Side-chain swaps in a minibinder against a Thermaceae acyl-CoA thioester hydrolase

A phenylalanine on a loop, just past the end of a β-strand, was the most distinctive residue of this site on the target, a putative acyl-CoA thioester hydrolase from Thermaceae. Nobody measured binding here, so every structure and outcome below is a computed prediction.

Target sequence: METETRTLELVFPEHANPGGNAFGGFVLGLMDKVGSYAAIRRARKRCVTVRVGEVIFEVPIKVGDLLEVVAKVVRVGRTSITVEVEVYRENLKEAKVLATRGNLTYVAIDAEGRPTPVDPAD

Starting minibinder, 71 residues: SPLISLAEATDVFERVHRHPEDFEPGQVYRFRIGDKEYEVTITQSTKRHPELARYLADRFREALEAEEAAQ

Computed backbone of the complex, before any changes:
């Protein structure tokens, strides 16, 4: 069963500076959102972001770009889930390329917001 | 949200382009292209820039036509 979550996201003018370059924070926000979906689906519980690891912005992202955001669970601890997230960019002029990648760590939480064990695999 | 067909996803995003007022922020569409499943969410930005949403519809239509030609 999939521990992978994949979304398509358009870059709109409000996500970018006047020169049309997407804010790094917007891209990171997408990575966190999609990463959290993968974490929640694996944990079967609410999750909160506890760590943003190294994020590498390799290629500029512009208004009008179509982003494919792929989040994959790569490690499961007792209460934590680590997700690798890749952002691919394409547009009318350029072929799809990996634009940004990084990893994020989430912790499963109970109704009181306390860390709780992640459900076992299967 | 239930999985819709690529044809249905194409129709949805063509309608987003033409009639953005018919859509609410937060609506999620899930569909498959080839062996991969995708999720797309309607946002306020989607509704404000329907010409950019046309790009999605065009790409989905191209994928749909390619799948039909391979049949």
């Amino acid at each position: 069963m999939e521990t992978e979550t994949r979304t398509l996201e358009l870059v709109f003018p409000e996500h970018a500076n006047p020169g049309g370059n997407a804010f790094g924070g917007f891209v990171l926000g997408l990575m966190d959102k999609v990463g959290s979906y993968a974490a929640i689906r694996r944990a079967r519980k609410r999750c909160v972001t506890v760590r943003v690891g190294e994020v590498i912005f390799e290629v500029p992202i512009k208004v009008g770009d179509l982003l494919e955001v792929v989040a994959k669970v790569v490690r499961v601890g007792r209460t934590s889930i680590t997700v690798e997230v890749e952002v691919y960019r394409e547009n009318l002029k350029e072929a799809k390329v990996l634009a940004t990648r990084g990893n994020l760590t989430y912790v499963a939480i109970d109704a009181e917001g306390r860390p709780t064990p992640v459900d076992p695999a299967d | 949200s239930p999985l819709i067909s690529l044809a249905e996803a194409t129709d949805v995003f063509e309608r987003v382009h033409r009639h953005p007022e018919d859509f609410e922020p937060g609506q999620v569409y899930r569909f498959r292209i080839g062996d991969k499943e995708y999720e797309v969410t309607i946002t306020q930005s989607t509704k404000r820039h329907p010409e950019l949403a046309r790009y999605l519809a065009d790409r989905f239509r191209e994928a749909l036509e390619a799948e039909e030609a391979a049949q």

In the starting model, the binder's second strand paired with the target strand carrying Arg6, Leu8 and Leu10. Its third helix lay over those leucines, while its second helix and the following loop met the target's Phe12 and Glu14. Each candidate carried one or more swaps in the binder and was compared with the working design, meaning the best one up to that point.

The first candidate was Lys36Trp, on the second strand, where the lysine had rested against the target's Arg6 despite their shared positive charge. It came out behind in the prediction. The model could not place the binder with confidence, so there were no new contacts to read. Any relief of charge repulsion may have been outweighed by the difficulty of fitting a bulky indole.

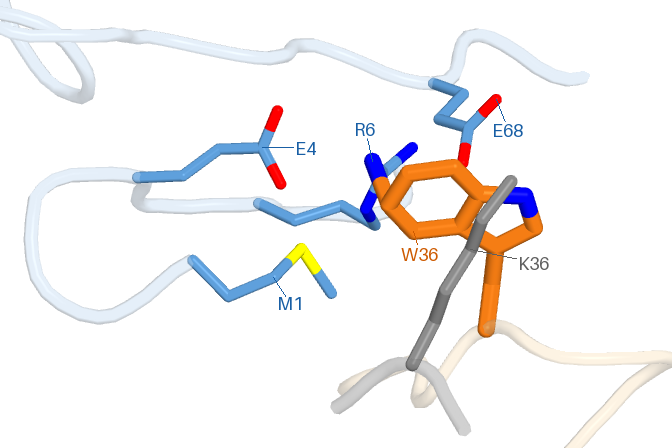
Lys36Trp near the target's Glu4, Arg6 and Glu68, with the old side chain in gray, the new one in orange and target residues in blue. Dashes in these pictures mark polar contacts in a single prediction; a bond that most other predictions lack is treated as absent in the text.

Val40Arg, farther along that strand, replaced a valine that touched the target's Leu8. The swap was predicted to be tolerated, with no real change, and was not kept. The arginine formed a salt bridge with the target's Glu9, which perhaps just paid for the nonpolar contact it gave up.

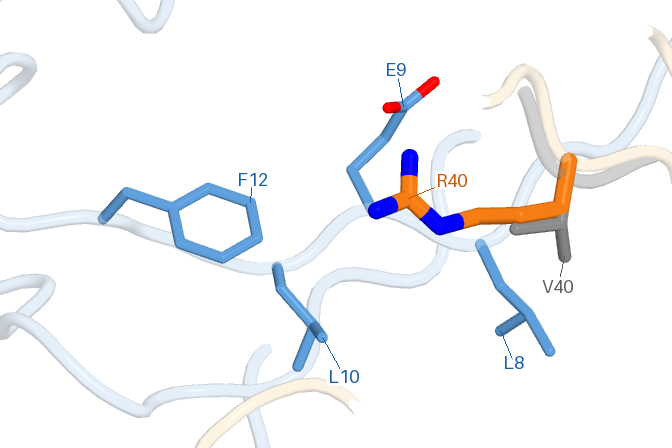
Val40Arg with the target's Leu8, Glu9, Leu10 and Phe12.

Glu39Asn altered a second-strand residue whose backbone hydrogen-bonded to the target's Arg6 and Leu8, and whose side chain made a salt bridge with the target's Arg41. Predicted binding was essentially unchanged, and the starting design stayed. Asparagine preserved the strand pairing and exchanged the salt bridge for a hydrogen bond to the Arg6 backbone, apparently an even trade in this setting.

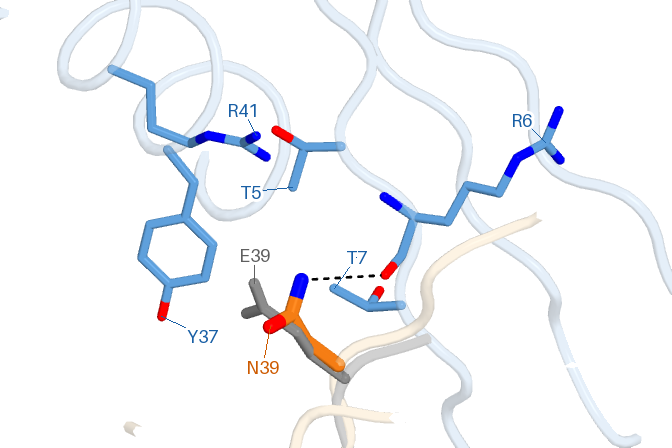
Glu39Asn beside the target's Thr5, Arg6, Thr7 and Arg41.

Tyr38Trp/Ser45Phe/Tyr55Leu spanned the interface. On the second strand, Tyr38 had lain against the target's Arg6, Leu8 and Glu68. Ser45, in the second helix, had touched the target's Phe12 and hydrogen-bonded to its Glu14, and Tyr55, in the third helix, had covered the target's Leu10 and Leu92. The calculation disfavored the combination and gave no reliable complex. Phenylalanine could not have kept the serine's hydrogen bond, but any of the swaps might have been responsible.

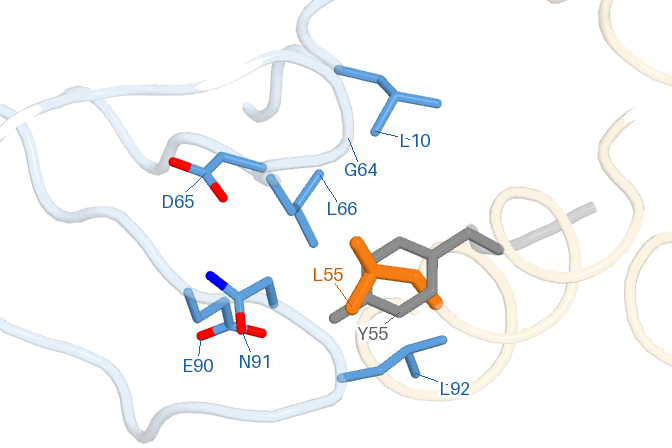
Tyr55Leu among the target's Leu10, Leu66, Asn91 and Leu92.

Arg59Glu reversed the charge of a third-helix residue that had formed a salt bridge with the target's Glu90. The result was a predicted loss, with the binder's placement left uncertain. Setting one carboxylate near another probably turned an attraction into a repulsion.

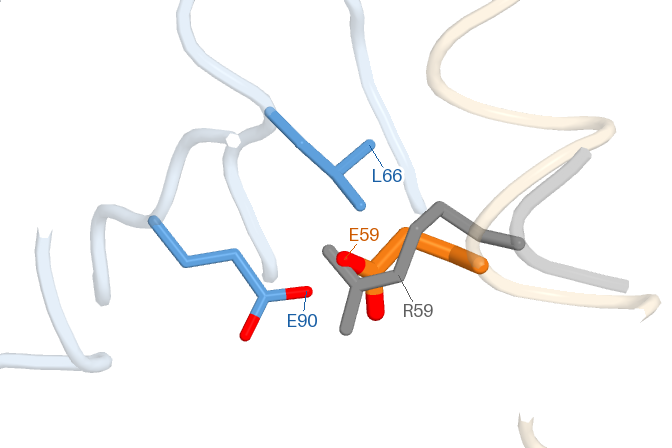
Arg59Glu with the target's Leu66 and Glu90.

Thr46Met lengthened a second-helix side chain that had only grazed the target's Phe12. This candidate was favored by the calculation and became the working design. Methionine settled against the ring, and the binder's Tyr55 picked up a contact with the target's Asn91. A flexible, sulfur-containing chain suits an aromatic surface, and its extra reach was the likely benefit.

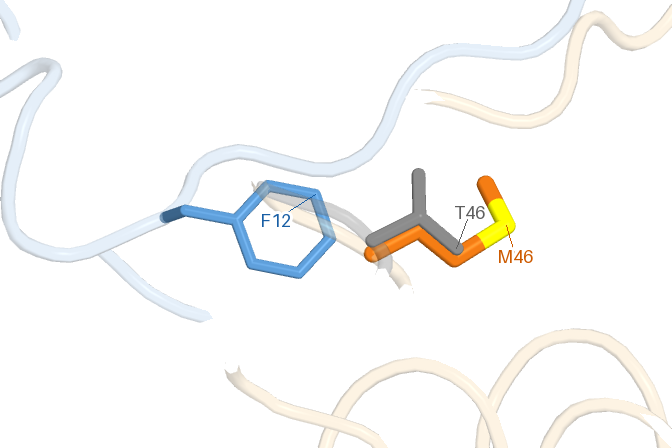
Thr46Met next to the target's Phe12.

Val40Leu/Leu52Ala/Tyr55Phe came next. Val40 had touched the target's Leu8, and Leu52, in the third helix, the target's Phe12, while Tyr55 now sat against the target's Leu66, Asn91 and Leu92. Predicted binding improved, and all three swaps were carried forward with Met46. Leu40 still met Leu8, Ala52 still reached Phe12, and Phe55 lay on the target's Leu10 and Leu92. Elsewhere, the binder's Phe31 gained a contact with the target's Leu8, and its Leu56 lost one with the target's Leu66. The nonpolar surfaces may have fitted together better, though no single swap could be credited.

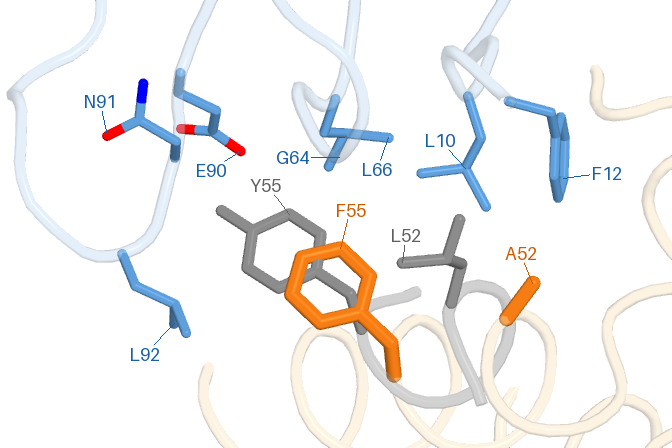
Tyr55Phe and Leu52Ala with the target's Leu10, Phe12, Leu66 and Leu92.

Glu37Asp/Ser45Asn/Phe60Pro changed a second-strand glutamate that scarcely reached the target's Arg6, the serine beside the target's Phe12 and Glu14, and a third-helix phenylalanine resting on the target's Leu8. The set was predicted to be severely damaging, and no dependable binding arrangement emerged. Proline was a natural suspect, since it disrupts helices and here removed an aromatic contact, but the other swaps could also have contributed.

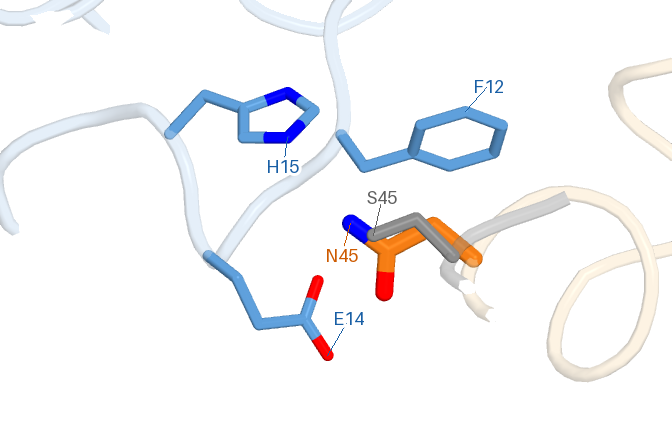
Ser45Asn near the target's Phe12, Glu14 and His15.

Leu56Val shortened a third-helix residue in contact with the target's Leu10. It came out far behind in the prediction, without a trustworthy model of the complex. Valine has less reach than leucine and its β-branching suits helices poorly, so the swap may have disturbed both the contact and the helix presenting it.

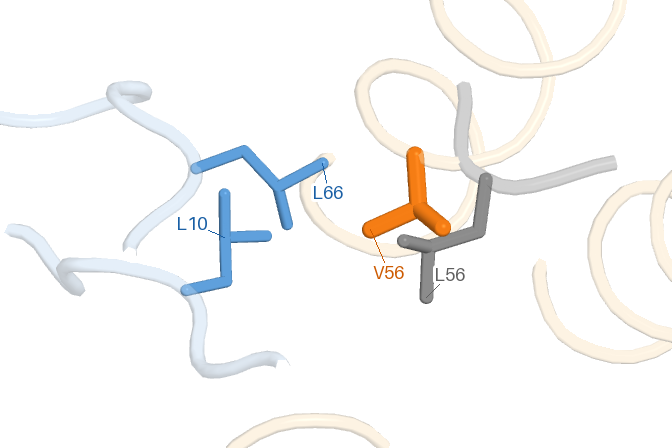
Leu56Val with the target's Leu10 and Leu66.

In Lys36Leu/Tyr38Met/Ser45Gly, the old lysine had leaned on the target's Arg6 and sat near its Lys96. The tyrosine had covered the target's Arg6, Leu8 and Glu68, and the serine had engaged its Phe12 and Glu14. A large predicted loss followed. With the binder's position unresolved, the contacts could not show which swap mattered.

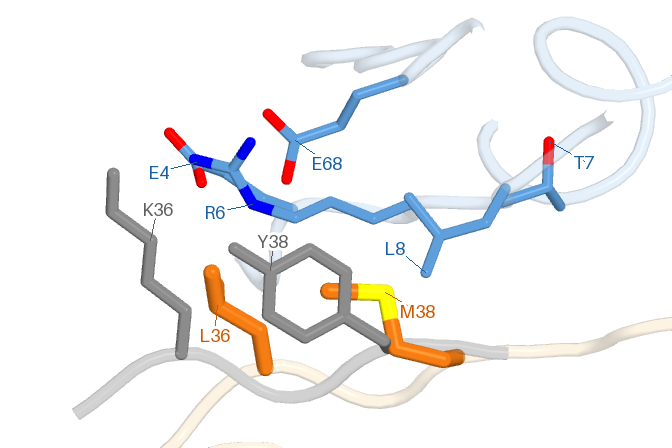
Tyr38Met and Lys36Leu opposite the target's Arg6, Leu8 and Glu68.

Ser45Gly was then tried alone, removing the side chain that touched the target's Phe12 and hydrogen-bonded to its Glu14. It was strongly disfavored by the calculation. Glycine hardly reached either residue, and new contacts elsewhere did not compensate: the binder's Met46 met the target's Leu10, and its Phe55 and Leu56 met the target's Leu66. The small hydroxyl probably served as an anchor, and glycine may also have loosened the second helix.

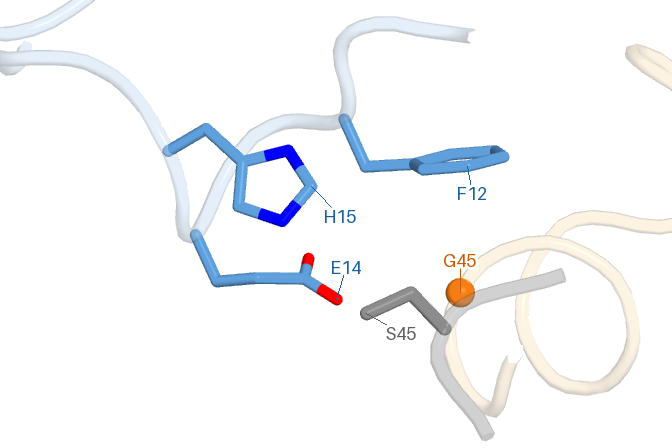
Ser45Gly beside the target's Phe12, Glu14 and His15.

Lys36Gln/Leu40Trp/Met46Leu replaced the lysine near the target's Arg6 and Lys96, the leucine on its Leu8, and the methionine, which in this working design only brushed its Phe12. Predicted binding was sharply reduced, and the model found no convincing way to dock the binder. Tryptophan might have crowded the space around the target's Leu8, although its effect was not isolated.

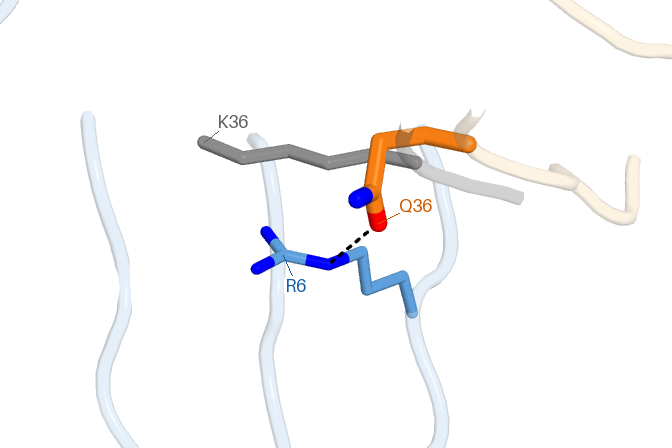
Lys36Gln next to the target's Arg6.

Lys36Gln/His49Ile/Phe55Thr combined the same lysine swap with changes in the loop and third helix. The binder's His49 had nestled against the target's Phe12 and Pro13 and hydrogen-bonded to its Glu14, while Phe55 had covered the target's Leu10 and Leu92. This candidate fell far behind in the prediction and yielded no clear pose. Isoleucine has no side-chain hydrogen-bond donor and threonine offers much less nonpolar surface than phenylalanine, so several explanations were plausible.

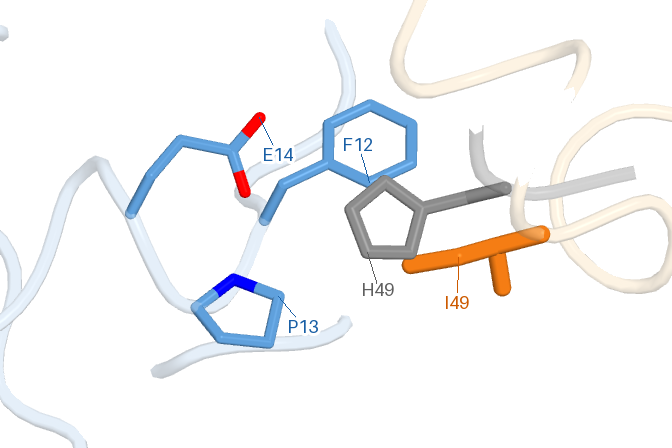
His49Ile with the target's Phe12, Pro13 and Glu14.

Glu39Asn returned on the updated working design, where the glutamate still paired through its backbone with the target's Arg6 and Leu8 and bridged to its Arg41. The calculation disfavored the swap this time. As before, asparagine kept the pairing and hydrogen-bonded to the Arg6 backbone, so the contacts did not explain the difference. A swap that was neutral in one background had not stayed neutral in another.

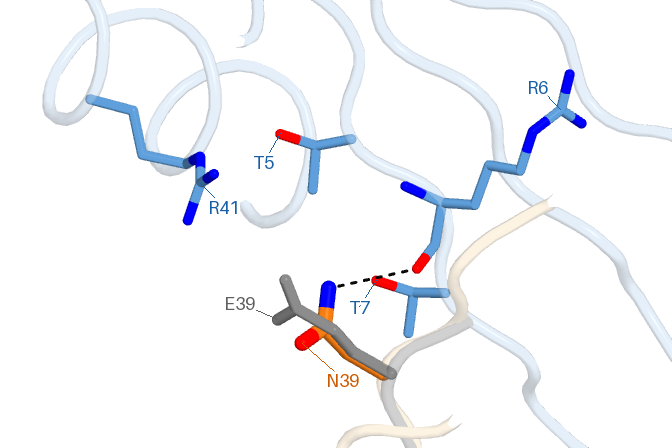
Glu39Asn facing the target's Thr5, Arg6, Thr7 and Arg41.

Tyr38Leu put an aliphatic side chain in place of the ring lying across the target's Arg6, Leu8 and Glu68. It was predicted to be highly damaging, and the complex could no longer be modelled reliably. Hydrophobicity alone seemed insufficient at a spot where a flat ring with a polar tip could accommodate both charged and nonpolar neighbors.

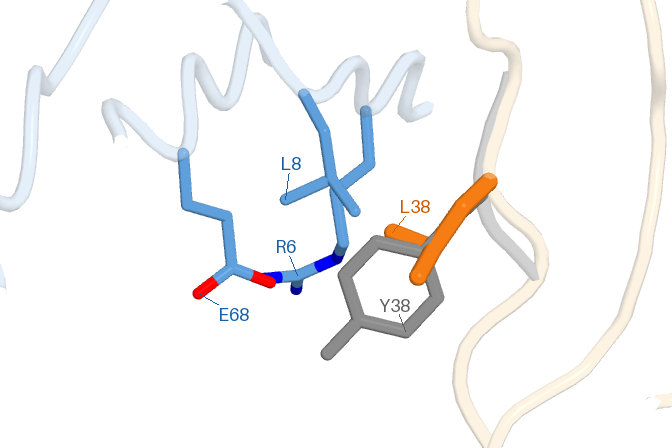
Tyr38Leu with the target's Arg6, Leu8 and Glu68.

Glu39Tyr placed an aromatic residue at the strand-pairing position, removing the carboxylate that had bridged to the target's Arg41. It brought a large predicted gain and became the working design. Tyrosine retained the backbone hydrogen bonds to the target's Arg6 and Leu8 but showed no steady side-chain contact. Elsewhere, the binder's Ile33 and Phe60 both reached the target's Leu92, and its Arg59 lost the salt bridge to the target's Glu90. The local contacts did not account for the gain. Tyrosine favors β-structure more than glutamate does, so it may have steadied the strand and let the binder seat differently.

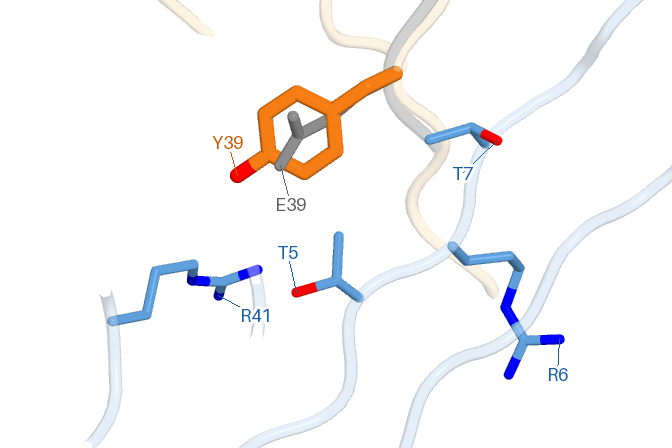
Glu39Tyr beside the target's Thr5, Arg6, Thr7 and Arg41.

Tyr39Asp/Lys47Leu/Arg48Lys changed that strand-paired tyrosine along with two second-helix residues. Lys47 had no lasting contact with the target, whereas Arg48 had formed a salt bridge with the target's Glu14. Predicted binding was greatly reduced. Asp39 kept the pairing and restored a salt bridge to the target's Arg41, but neither Leu47 nor Lys48 held on to the target, and the binder's Phe55 left the target's Leu10. Losing the Glu14 bridge and introducing a poor strand former were both possible causes.

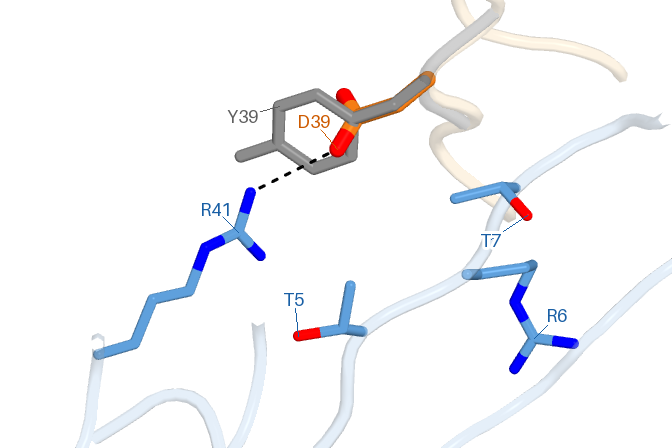
Tyr39Asp near the target's Thr5, Arg6, Thr7 and Arg41.

Tyr38Gln replaced the ring that lay against the target's Arg6, Leu8 and Glu68 and by now also hydrogen-bonded to Glu68. The calculation strongly disfavored it. Glutamine kept the hydrogen bond and still touched Arg6 and Leu8, but no longer packed against Glu68. The target's Leu92 lost the binder's Ile33 and Phe60 while gaining its Phe55. This suggested that the ring's breadth and rigidity mattered beyond the hydrogen bond.

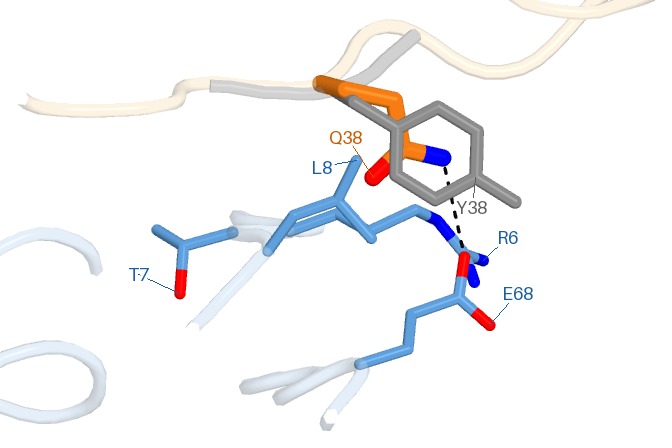
Tyr38Gln with the target's Arg6, Thr7, Leu8 and Glu68.

The best design overall was therefore the one produced by Glu39Tyr. It carried Glu39Tyr/Val40Leu/Thr46Met/Leu52Ala/Tyr55Phe and came out far ahead of the start in the prediction, with a confidently modelled interface.

Final sequence: SPLISLAEATDVFERVHRHPEDFEPGQVYRFRIGDKEYYLTITQSMKRHPEAARFLADRFREALEAEEAAQ

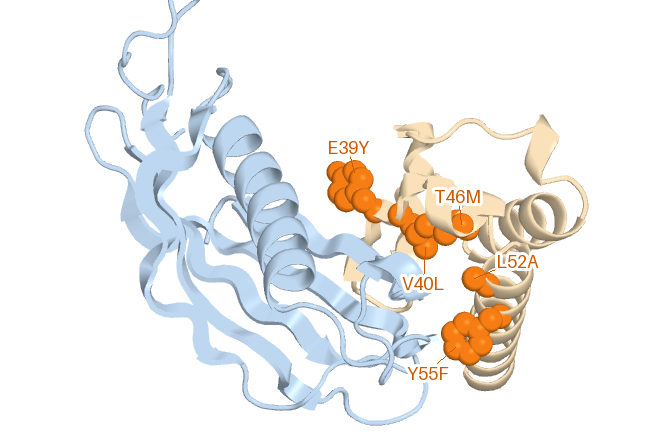
The whole final complex, with the target in pale blue, the binder in pale orange and the side chains that differ from the start as orange spheres.

Taken together, the predictions favored a binder that paired a strand with the target's Arg6 and Leu8. On that strand, they preferred tyrosine at position 38, where neither leucine nor glutamine could substitute, and tyrosine at 39, where a salt bridge to the target's Arg41 was dispensable. The target's patch of Leu8, Leu10, Leu66 and Leu92 was best served by nonpolar cover, supplied by the binder's Phe31, Ile33, Leu40, Phe55, Leu56 and Phe60. Around the target's Phe12, the favored arrangement was a small serine at binder position 45, a long methionine at 46, histidine at 49 and alanine at 52, with Ser45, Arg48 and His49 providing polar partners for the target's Glu14. Leu40, Ala52 and Phe55 were supported only as a group.

The predictions argued most strongly against removing the binder's ring at 38, putting glycine at 45 or shortening Leu56 to valine. Tryptophan at 36 and a negative charge at 59 were also disfavored in the starting design. Proline at 60 and the loss of Arg48 or His49 appeared only in disfavored combinations, which made them grounds for caution rather than firm rules.